Substitutions in a minibinder against a Bacteroidota/Chlorobiota outer membrane beta-barrel protein

The binder covers a largely nonpolar stretch of strands and adjoining loops on an outer membrane protein beta-barrel domain-containing protein from the Bacteroidota/Chlorobiota group. Aromatic rings and prolines on this surface lie among glycines, which leave the backbone open to approach. The binder has 75 residues and lays two helices across the site. All structures and binding effects described here are model predictions, not experimental findings.

Target sequence: MKKSLLMLFTILLISNVNAQEEEKYSKVDFALEGMAGIAFGKNFTSFNVGGPSLLLNVNQKVKIGFGALPSFYIRDGKTGAKLGVAPRLDIKNWVFFVPFYHFDTTDEWLWSVGVGYKFHKK

Starting binder sequence: SELKAKILNIKLGLIGFKYFFKFQYLQKKIEKLEEKGGDDEDDEKEIKRLKKLMKKNMKNFFKEYLKVAKEIKNL

This is the structural model for those sequences.
């Protein structure tokens, strides 16, 4: 009895996941797009350029996903360059993202919040 | 044209990666010299030279990047 209920629940979950997954895959973008962005974190400011991204089209105006962001930063008064990994939300040409950076020398992660603009119209 | 816009966008990406790698290379060299903890006058001169070069490269990056961004905007 419990096994039959568990099997039914599992079948329902698989059915729902398949439907959602099919919808997501029908509108997937993979792109290297020109962008200029700025992000802020604790004692951290960065200028972000476009990098490779993987985005799901939620509708014709909105995309969600993540990407790699080559970034030029100032942290505690020192400048550097580092590749960030960011979840992002694209609304038309605007990009809202949360870049994460790993600093190898101190073995720490730093997160930031930023906004960018894409220069192309597709 | 649509093709020209795609080419210019790829060019923006290439400019970004080009200067990103240059900047990162210079940053790593400075970090290695500072890690030595050198009182060596030659090492301190080299660090100062590399920092000046990083600033110059950043200026050149913005100049090239904005030039291409303007070309895209004018399409």
């Amino acid at each position: 009895m419990k096994k039959s209920l568990l099997m039914l629940f599992t079948i329902l979950l698989i059915s729902n996941v398949n439907a959602q997954e099919e919808e997501k895959y029908s509108k997937v973008d993979f792109a290297l797009e020109g962008m200029a962005g700025i992000a802020f974190g604790k004692n951290f400011t960065s200028f972000n350029v476009g990098g490779p991204s993987l985005l799901l089209n939620v509708n014709q105006k909105v995309k969600i996903g993540f990407g790699a962001l080559p970034s030029f930063y100032i942290r505690d008064g020192k400048t550097g360059a580092k590749l960030g990994v960011a979840p992002r939300l694209d609304i038309k040409n605007w990009v809202f993202f949360v870049p994460f950076y790993h600093f190898d020398t101190t073995d720490e992660w730093l997160w930031s919040v930023g906004v960018g603009y894409k220069f192309h119209k597709k | 044209s649509e093709l020209k816009a795609k080419i210019l966008n790829i060019k923006l990406g290439l400019i970004g990666f080009k200067y990103f790698f240059k900047f990162q290379y210079l940053q790593k060299k400075i970090e290695k010299l500072e890690e030595k903890g050198g009182d060596d006058e030659d090492d301190e001169k080299e660090i100062k030279r590399l920092k000046k070069l990083m600033k110059k490269n950043m200026k050149n990056f913005f100049k090239e990047y904005l030039k291409v961004a303007k070309e895209i905007k004018n399409l």

In the starting design, helix 1 runs from target G34 and F119, met by binder N9 and L12, to the strand around target A81, met by binder F20, F23, Q24 and Q27. Helix 2 sets M58, F61, F62 and Y65 over a patch formed by target M35, F47, V49 and F72, and brings its A69 and I72 against target F119. Each variant is made from the best design so far and compared with it.

1. L12R and I72V change both binder helices. L12 in helix 1 rests on target G34 and F119, and I72 in helix 2 also lies against that phenylalanine. The predicted outcome is a loss of binding to the target. The variant cannot be placed reliably, so its contacts are unknown. A charge beside the ring or a shorter side chain at 72 could each weaken the nonpolar packing, but the pair does not separate them. The starting design stays.

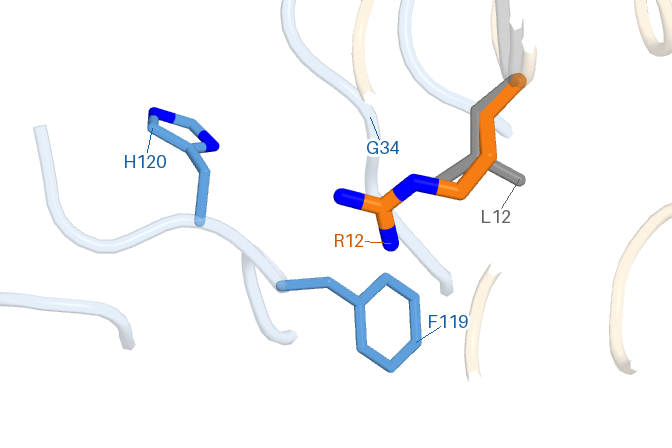
Binder substitution L12R near target G34, F119 and H120, with the old side chain in gray, the new one in orange and the target's residues in blue. Throughout, dashed lines are the polar contacts of just the one model drawn; some don't hold up in repeat predictions, and the text doesn't count them.

2. N9Q lengthens a helix 1 amide that hydrogen-bonds to the backbone of target G34. Compared with the starting design, it is predicted to enhance affinity. Q9 keeps that bond and also reaches the backbone of target F119, so the extra methylene probably lets the amide bridge the two loops. Elsewhere, binder I72 and L75 gain contact with target H120 and K121, respectively, while binder F20 loses its packing on target F72. N9Q is carried forward.

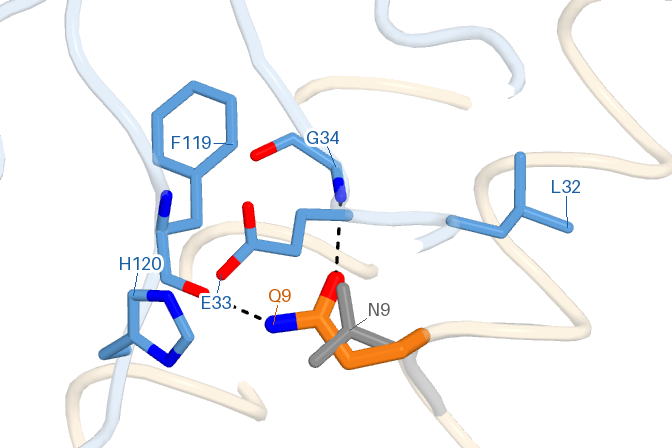
Binder substitution N9Q among target L32, E33, G34, F119 and H120.

3. Y19F and F62G trim two binder aromatics. Y19 in helix 1 only grazes target F72, whereas F62 in helix 2 sits against target F47. Together they seem to diminish predicted affinity greatly, and no dependable bound structure emerges. Glycine removes the ring that meets target F47 and tends to destabilize a helix, which is a plausible cause, although the lost hydroxyl at binder position 19 may matter too. Neither substitution is kept.

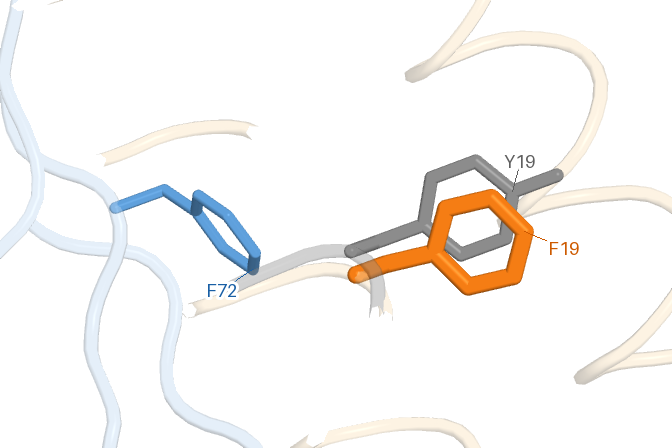
Binder substitution Y19F beside target F72.

4. L12A shortens the binder leucine lying on target G34 and F119. It comes with Y65F in helix 2, where the tyrosine contacts target M35 and V49 and hydrogen-bonds to the M35 backbone. The binder bearing both is predicted to underperform the best design so far by a wide margin, and its position on the target is uncertain. Alanine offers less nonpolar surface and phenylalanine has no hydroxyl to bond with, so either loss could be responsible. Both are dropped.

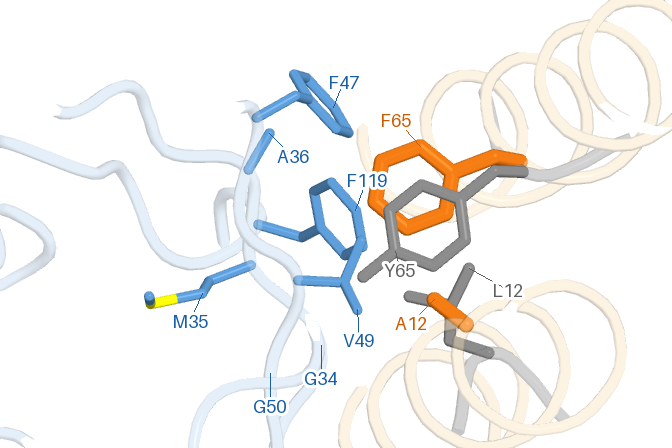
Binder substitutions Y65F and L12A with target G34, M35, V49, F119 and their neighbours.

5. F21E puts an acid in helix 1, where the phenylalanine touches target L5, and A69L enlarges the helix 2 alanine that meets target F119. Compared with the best design so far, the pair produces much looser modelled binding. There is no trustworthy complex to inspect. Leucine may crowd the target ring, or glutamate may be a poor match for nonpolar surroundings, and the pair is set aside without a single cause identified.

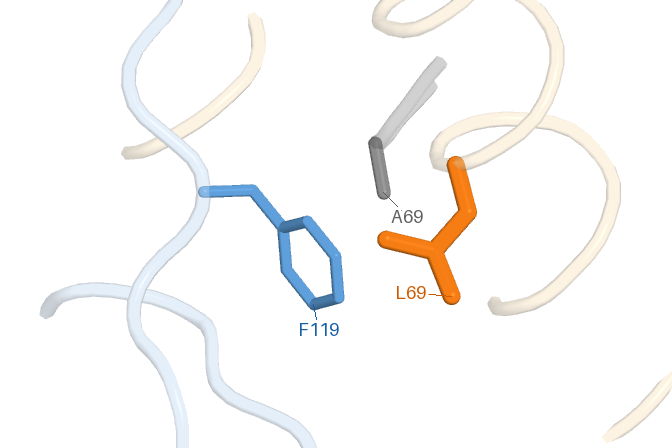
Binder substitution A69L beside target F119.

6. F61Y and F62Y add hydroxyls to adjacent rings in helix 2. Binder F61 lies against target F47, V49 and F72, and binder F62 against target F47. Against the best design so far, this variant loses heavily on predicted affinity and finds no convincing placement. A hydroxyl buried in this greasy patch would probably give up water without gaining a partner, though which position suffers is unclear. Both phenylalanines stay.

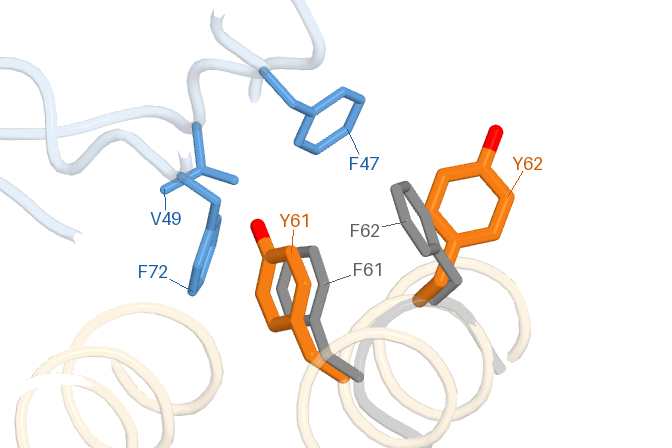
Binder substitutions F61Y and F62Y with target F47, V49 and F72.

7. K6N and Y19F both fall in helix 1, where K6 has no lasting contact with the target and Y19 just brushes target F72. The computed outcome is a large loss of binding, with no reliable bound arrangement. The old contacts do not explain it. Y19F is shared with variant 3, which casts suspicion on it, but it is not isolated in either case. Neither change is retained.

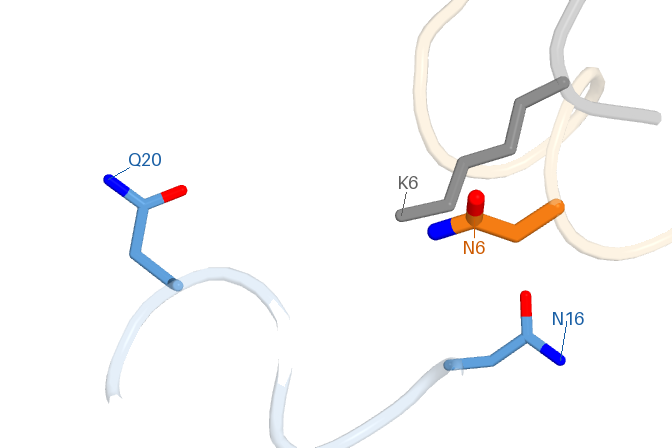
Binder substitution K6N with target N16 and Q20.

8. F21Y adds a hydroxyl to the helix 1 ring that touches target L5. Compared with the best design so far, it is predicted to preserve affinity. Y21 makes no persistent contact with the target, which suggests that the contact with target L5, outside the main site, contributes little. The substitution is not adopted here.

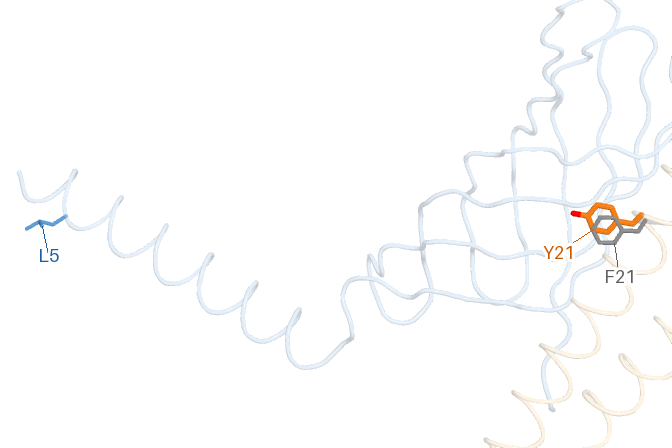
Binder substitution F21Y beside target L5.

9. Q24E exchanges an amide for an acid in helix 1, where Q24 lies against target A81 and hydrogen-bonds to its backbone. The substitution seems to diminish affinity in the model. E24 loses the bond and makes only glancing contact with that alanine. Glutamate has nearly the same shape as glutamine but cannot donate a hydrogen bond when charged, so the likely requirement is a neutral donor facing a backbone carbonyl. Q24 stays.

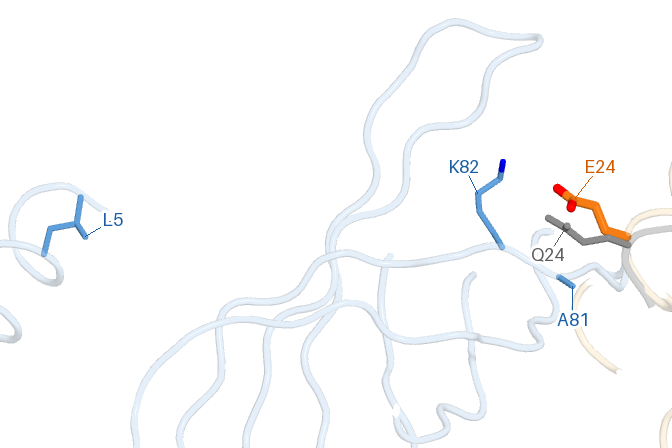
Binder substitution Q24E with target L5, A81 and K82.

10. A69V places a branched side chain where the helix 2 alanine meets target F119. The binder bearing it is predicted to fall far short of the best design so far, and its binding geometry is unresolved. As a single substitution, it points to position 69 itself. There is probably room for little more than a methyl group, which also fits the leucine in variant 5. A69 is retained.

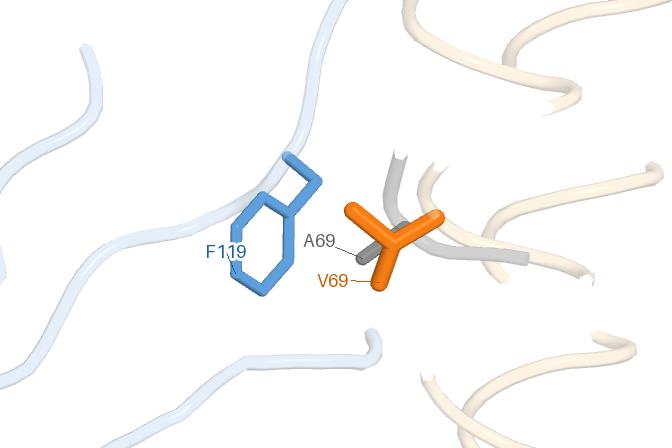
Binder substitution A69V beside target F119.

11. Y65W enlarges the helix 2 ring that covers target M35 and V49 and bonds to the M35 backbone. Compared with the best design so far, it produces far looser predicted binding, with no well-defined complex. The indole is bulkier and cannot put its donor where the tyrosine hydroxyl sits. Together with variant 4, this suggests that the site suits both the shape and the hydrogen bond of tyrosine, which stays.

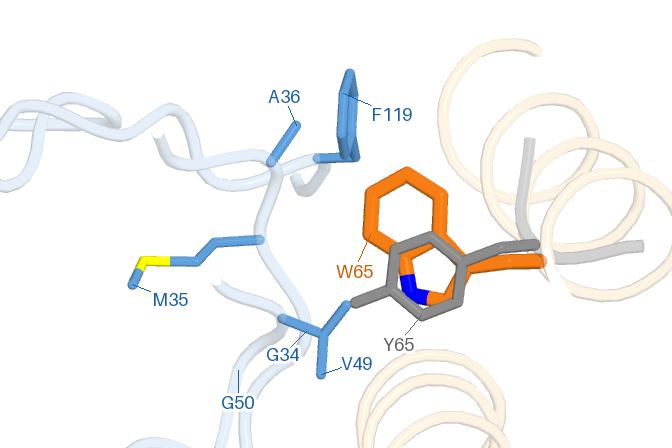
Binder substitution Y65W among target G34, M35, A36, V49, G50 and F119.

12. F62Y and A69N add polar groups to helix 2, at the phenylalanine that contacts target F47 and the alanine that contacts target F119. Against the best design so far, the variant loses by a wide margin on computed affinity and cannot be positioned with confidence. Asparagine, like valine and leucine, may be too large for position 69. That could be enough to account for the result, so the cost of F62Y remains unknown. Both are discarded.

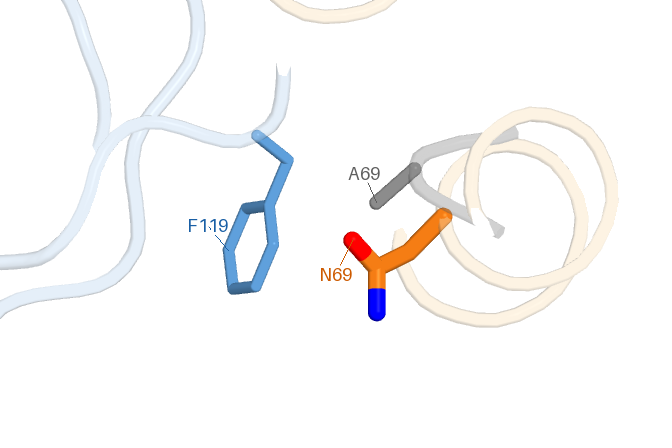
Binder substitution A69N beside target F119.

13. Y19L replaces the helix 1 tyrosine that skims target F72 with an aliphatic side chain. The predicted outcome is a large loss of binding, and no credible bound structure results. So faint a contact does not explain so large an effect. Every variant lacking this tyrosine fares badly, so it may help the binder hold its shape, though nothing here shows that directly. Y19 stays.

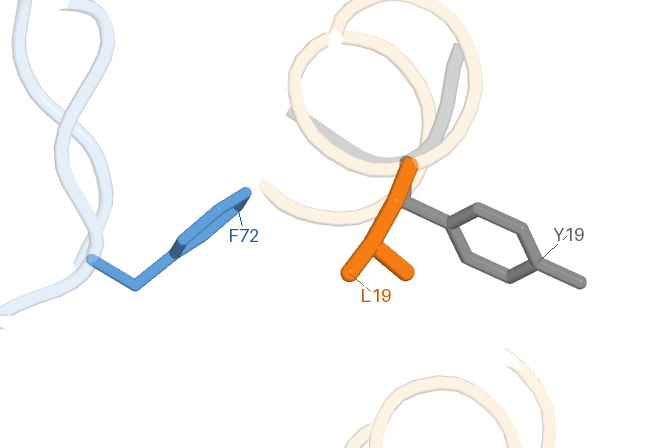
Binder substitution Y19L beside target F72.

14. G13M adds a long nonpolar side chain to helix 1, at a glycine with no regular target contact. Compared with the best design so far, it is predicted to enhance affinity greatly. M13 settles against target L32, G51 and P52, and binder F17, a turn along the helix, gains contact with target G51. The flexible methionine probably fills a space left empty over these loops, and replacing glycine may also steady the helix. G13M is carried forward with N9Q.

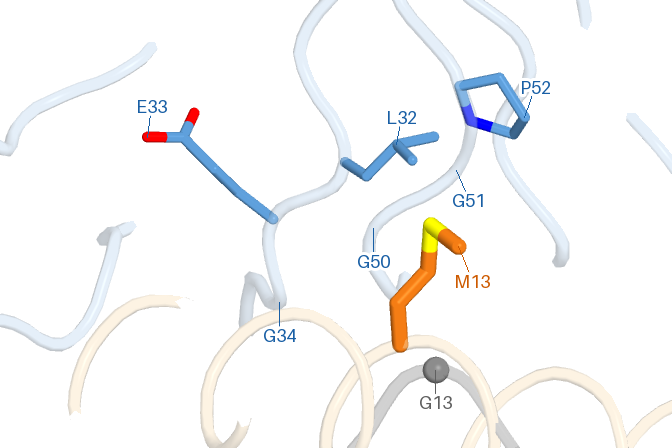
Binder substitution G13M among target L32, E33, G34, G50, G51 and P52.

15. A5D and F21Y alter two helix 1 residues, neither of which consistently touches the target in the best design so far. The pair seems to enhance modelled affinity. D5 lies against target H120 and hydrogen-bonds to it and to the backbone of target K121. Binder Q9 also gains contact with target H120 and a backbone-to-backbone bond with target G34. Y21 has no steady contact and made no real difference in variant 8, so the aspartate is the likelier contributor, although it is not tested alone. Both substitutions are carried forward.

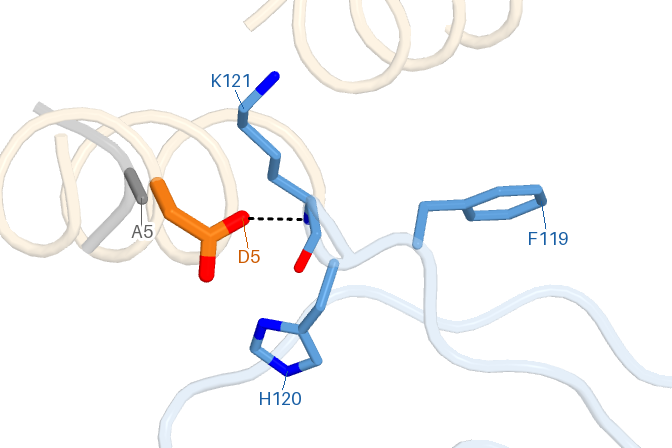
Binder substitution A5D with target F119, H120 and K121.

16. F23M swaps a ring for a flexible chain in helix 1, where F23 spans target F72, T79, G80 and A81. The binder bearing it is predicted to perform like the best design so far. M23 keeps these partners except G80. Binder Y19 and F20 now pack against target F72, and binder Q24 against target A81, while binder Q9 loses its backbone-to-backbone bond and binder F17 leaves target G51. The gains and losses appear to cancel, suggesting that nonpolar bulk matters more here than aromaticity. F23 stays.

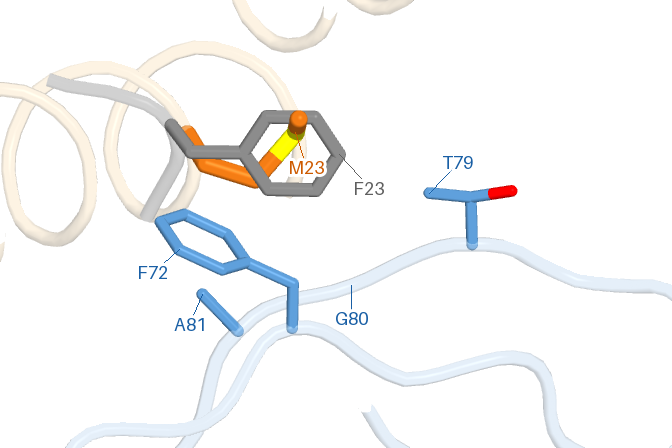
Binder substitution F23M with target F72, T79, G80 and A81.

17. L75Y changes the binder's C-terminal residue, which lies beyond helix 2 and leans on target K121. Compared with the best design so far, it produces equivalent predicted binding. Y75 keeps that contact and adds a hydrogen bond to the lysine through its own backbone. However, binder Q9 loses its backbone-to-backbone bond with target G34, and binder M13 loses contact with target P52. A chain end probably has the freedom to accommodate either side chain. L75 is retained.

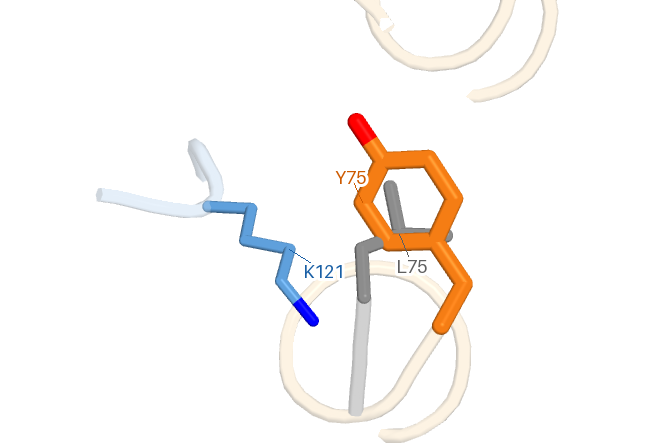
Binder substitution L75Y beside target K121.

18. I10V shortens a helix 1 residue that scarcely reaches target L32, and F61M replaces the helix 2 ring lying on target F47, V49 and F72. Against the best design so far, the variant ties on predicted affinity. V10 now rests on target L32, and M61 keeps the partners of the old ring. Binder F20, Y65 and I72 gain contacts with target F72, F119 and K121, respectively. Methionine appears able to supply the nonpolar surface at 61, although the two substitutions could offset each other. Neither is adopted.

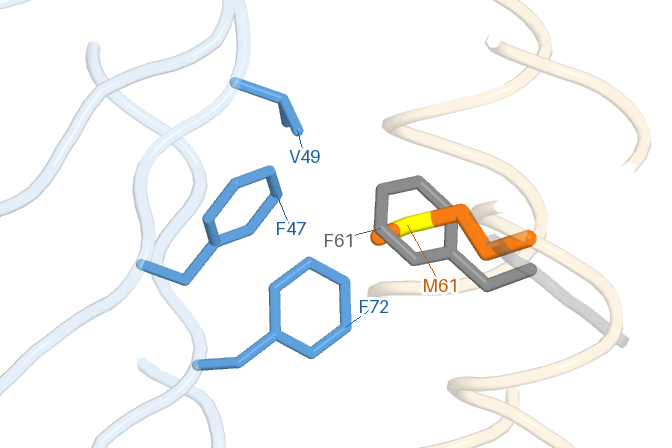
Binder substitution F61M with target F47, V49 and F72.

19. L12H puts a polar ring in place of the helix 1 leucine that lies on target G34 and F119. The predicted outcome is a large loss of binding, with no secure placement on the target. Histidine probably matches this nonpolar contact poorly in both shape and polarity. A need for leucine-like packing would also fit the paired substitutions to arginine and alanine in variants 1 and 4. L12 stays.

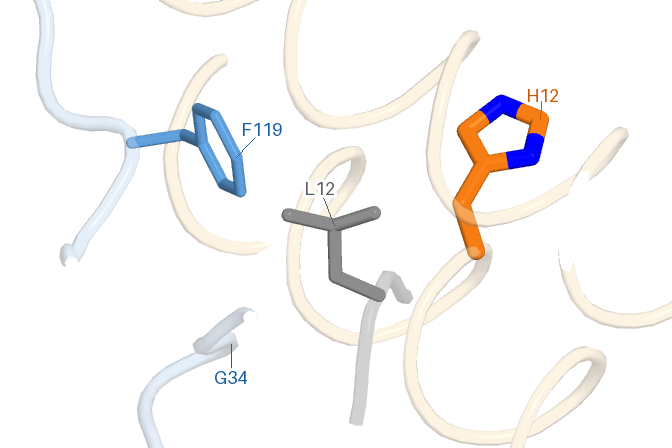
Binder substitution L12H with target G34 and F119.

The best design overall is variant 15, which carries A5D, N9Q, G13M and F21Y. It is predicted to bind far better than the starting design, and its interface is modelled with confidence.

Final binder sequence: SELKDKILQIKLMLIGFKYFYKFQYLQKKIEKLEEKGGDDEDDEKEIKRLKKLMKKNMKNFFKEYLKVAKEIKNL

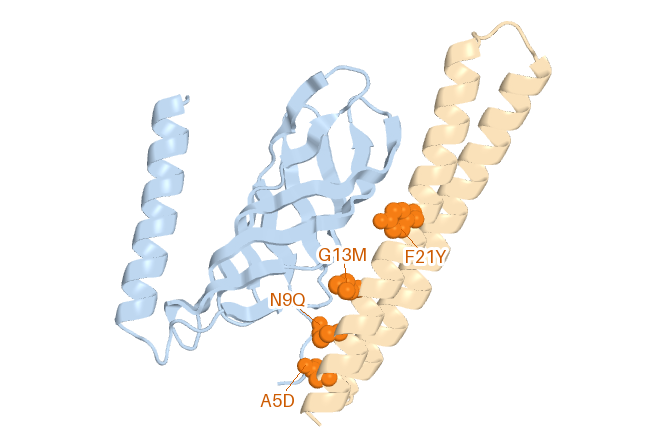
The whole final complex, with the target in pale blue, the binder in pale orange and the side chains that differ from the start as orange spheres.

The predictions favor a binder with a nonpolar centre and hydrogen bonds, mostly to the target backbone, at both ends of helix 1. At the loop end, they favor glutamine at binder position 9 to bridge target G34 and F119, and probably aspartate at 5 to engage target H120 and K121. At the strand end, they favor a neutral amide at 24 facing target A81. In between, methionine at 13, over target L32, G51 and P52, gives the largest predicted gain. Binder F17, F20, Q27 and M58 also carry the modelled interface, but no variant tests them.

Around target F119, the favored binder residues are leucine at 12 and a small alanine at 69, with I72 alongside. The patch of target F47, V49 and F72 appears to suit large nonpolar side chains at binder positions 61 and 62, and tyrosine at 65 combines packing with a bond to the backbone of target M35. The binder has some latitude at 21 and 75, and methionine is tolerated at 23 and, in the company of I10V, at 61. The predictions argue against enlarging binder A69, placing an acid at 24, or replacing L12, Y65 or the lightly contacting Y19. On the weaker evidence of paired substitutions, they also disfavor glycine at 62 and hydroxyls on the rings at 61 and 62.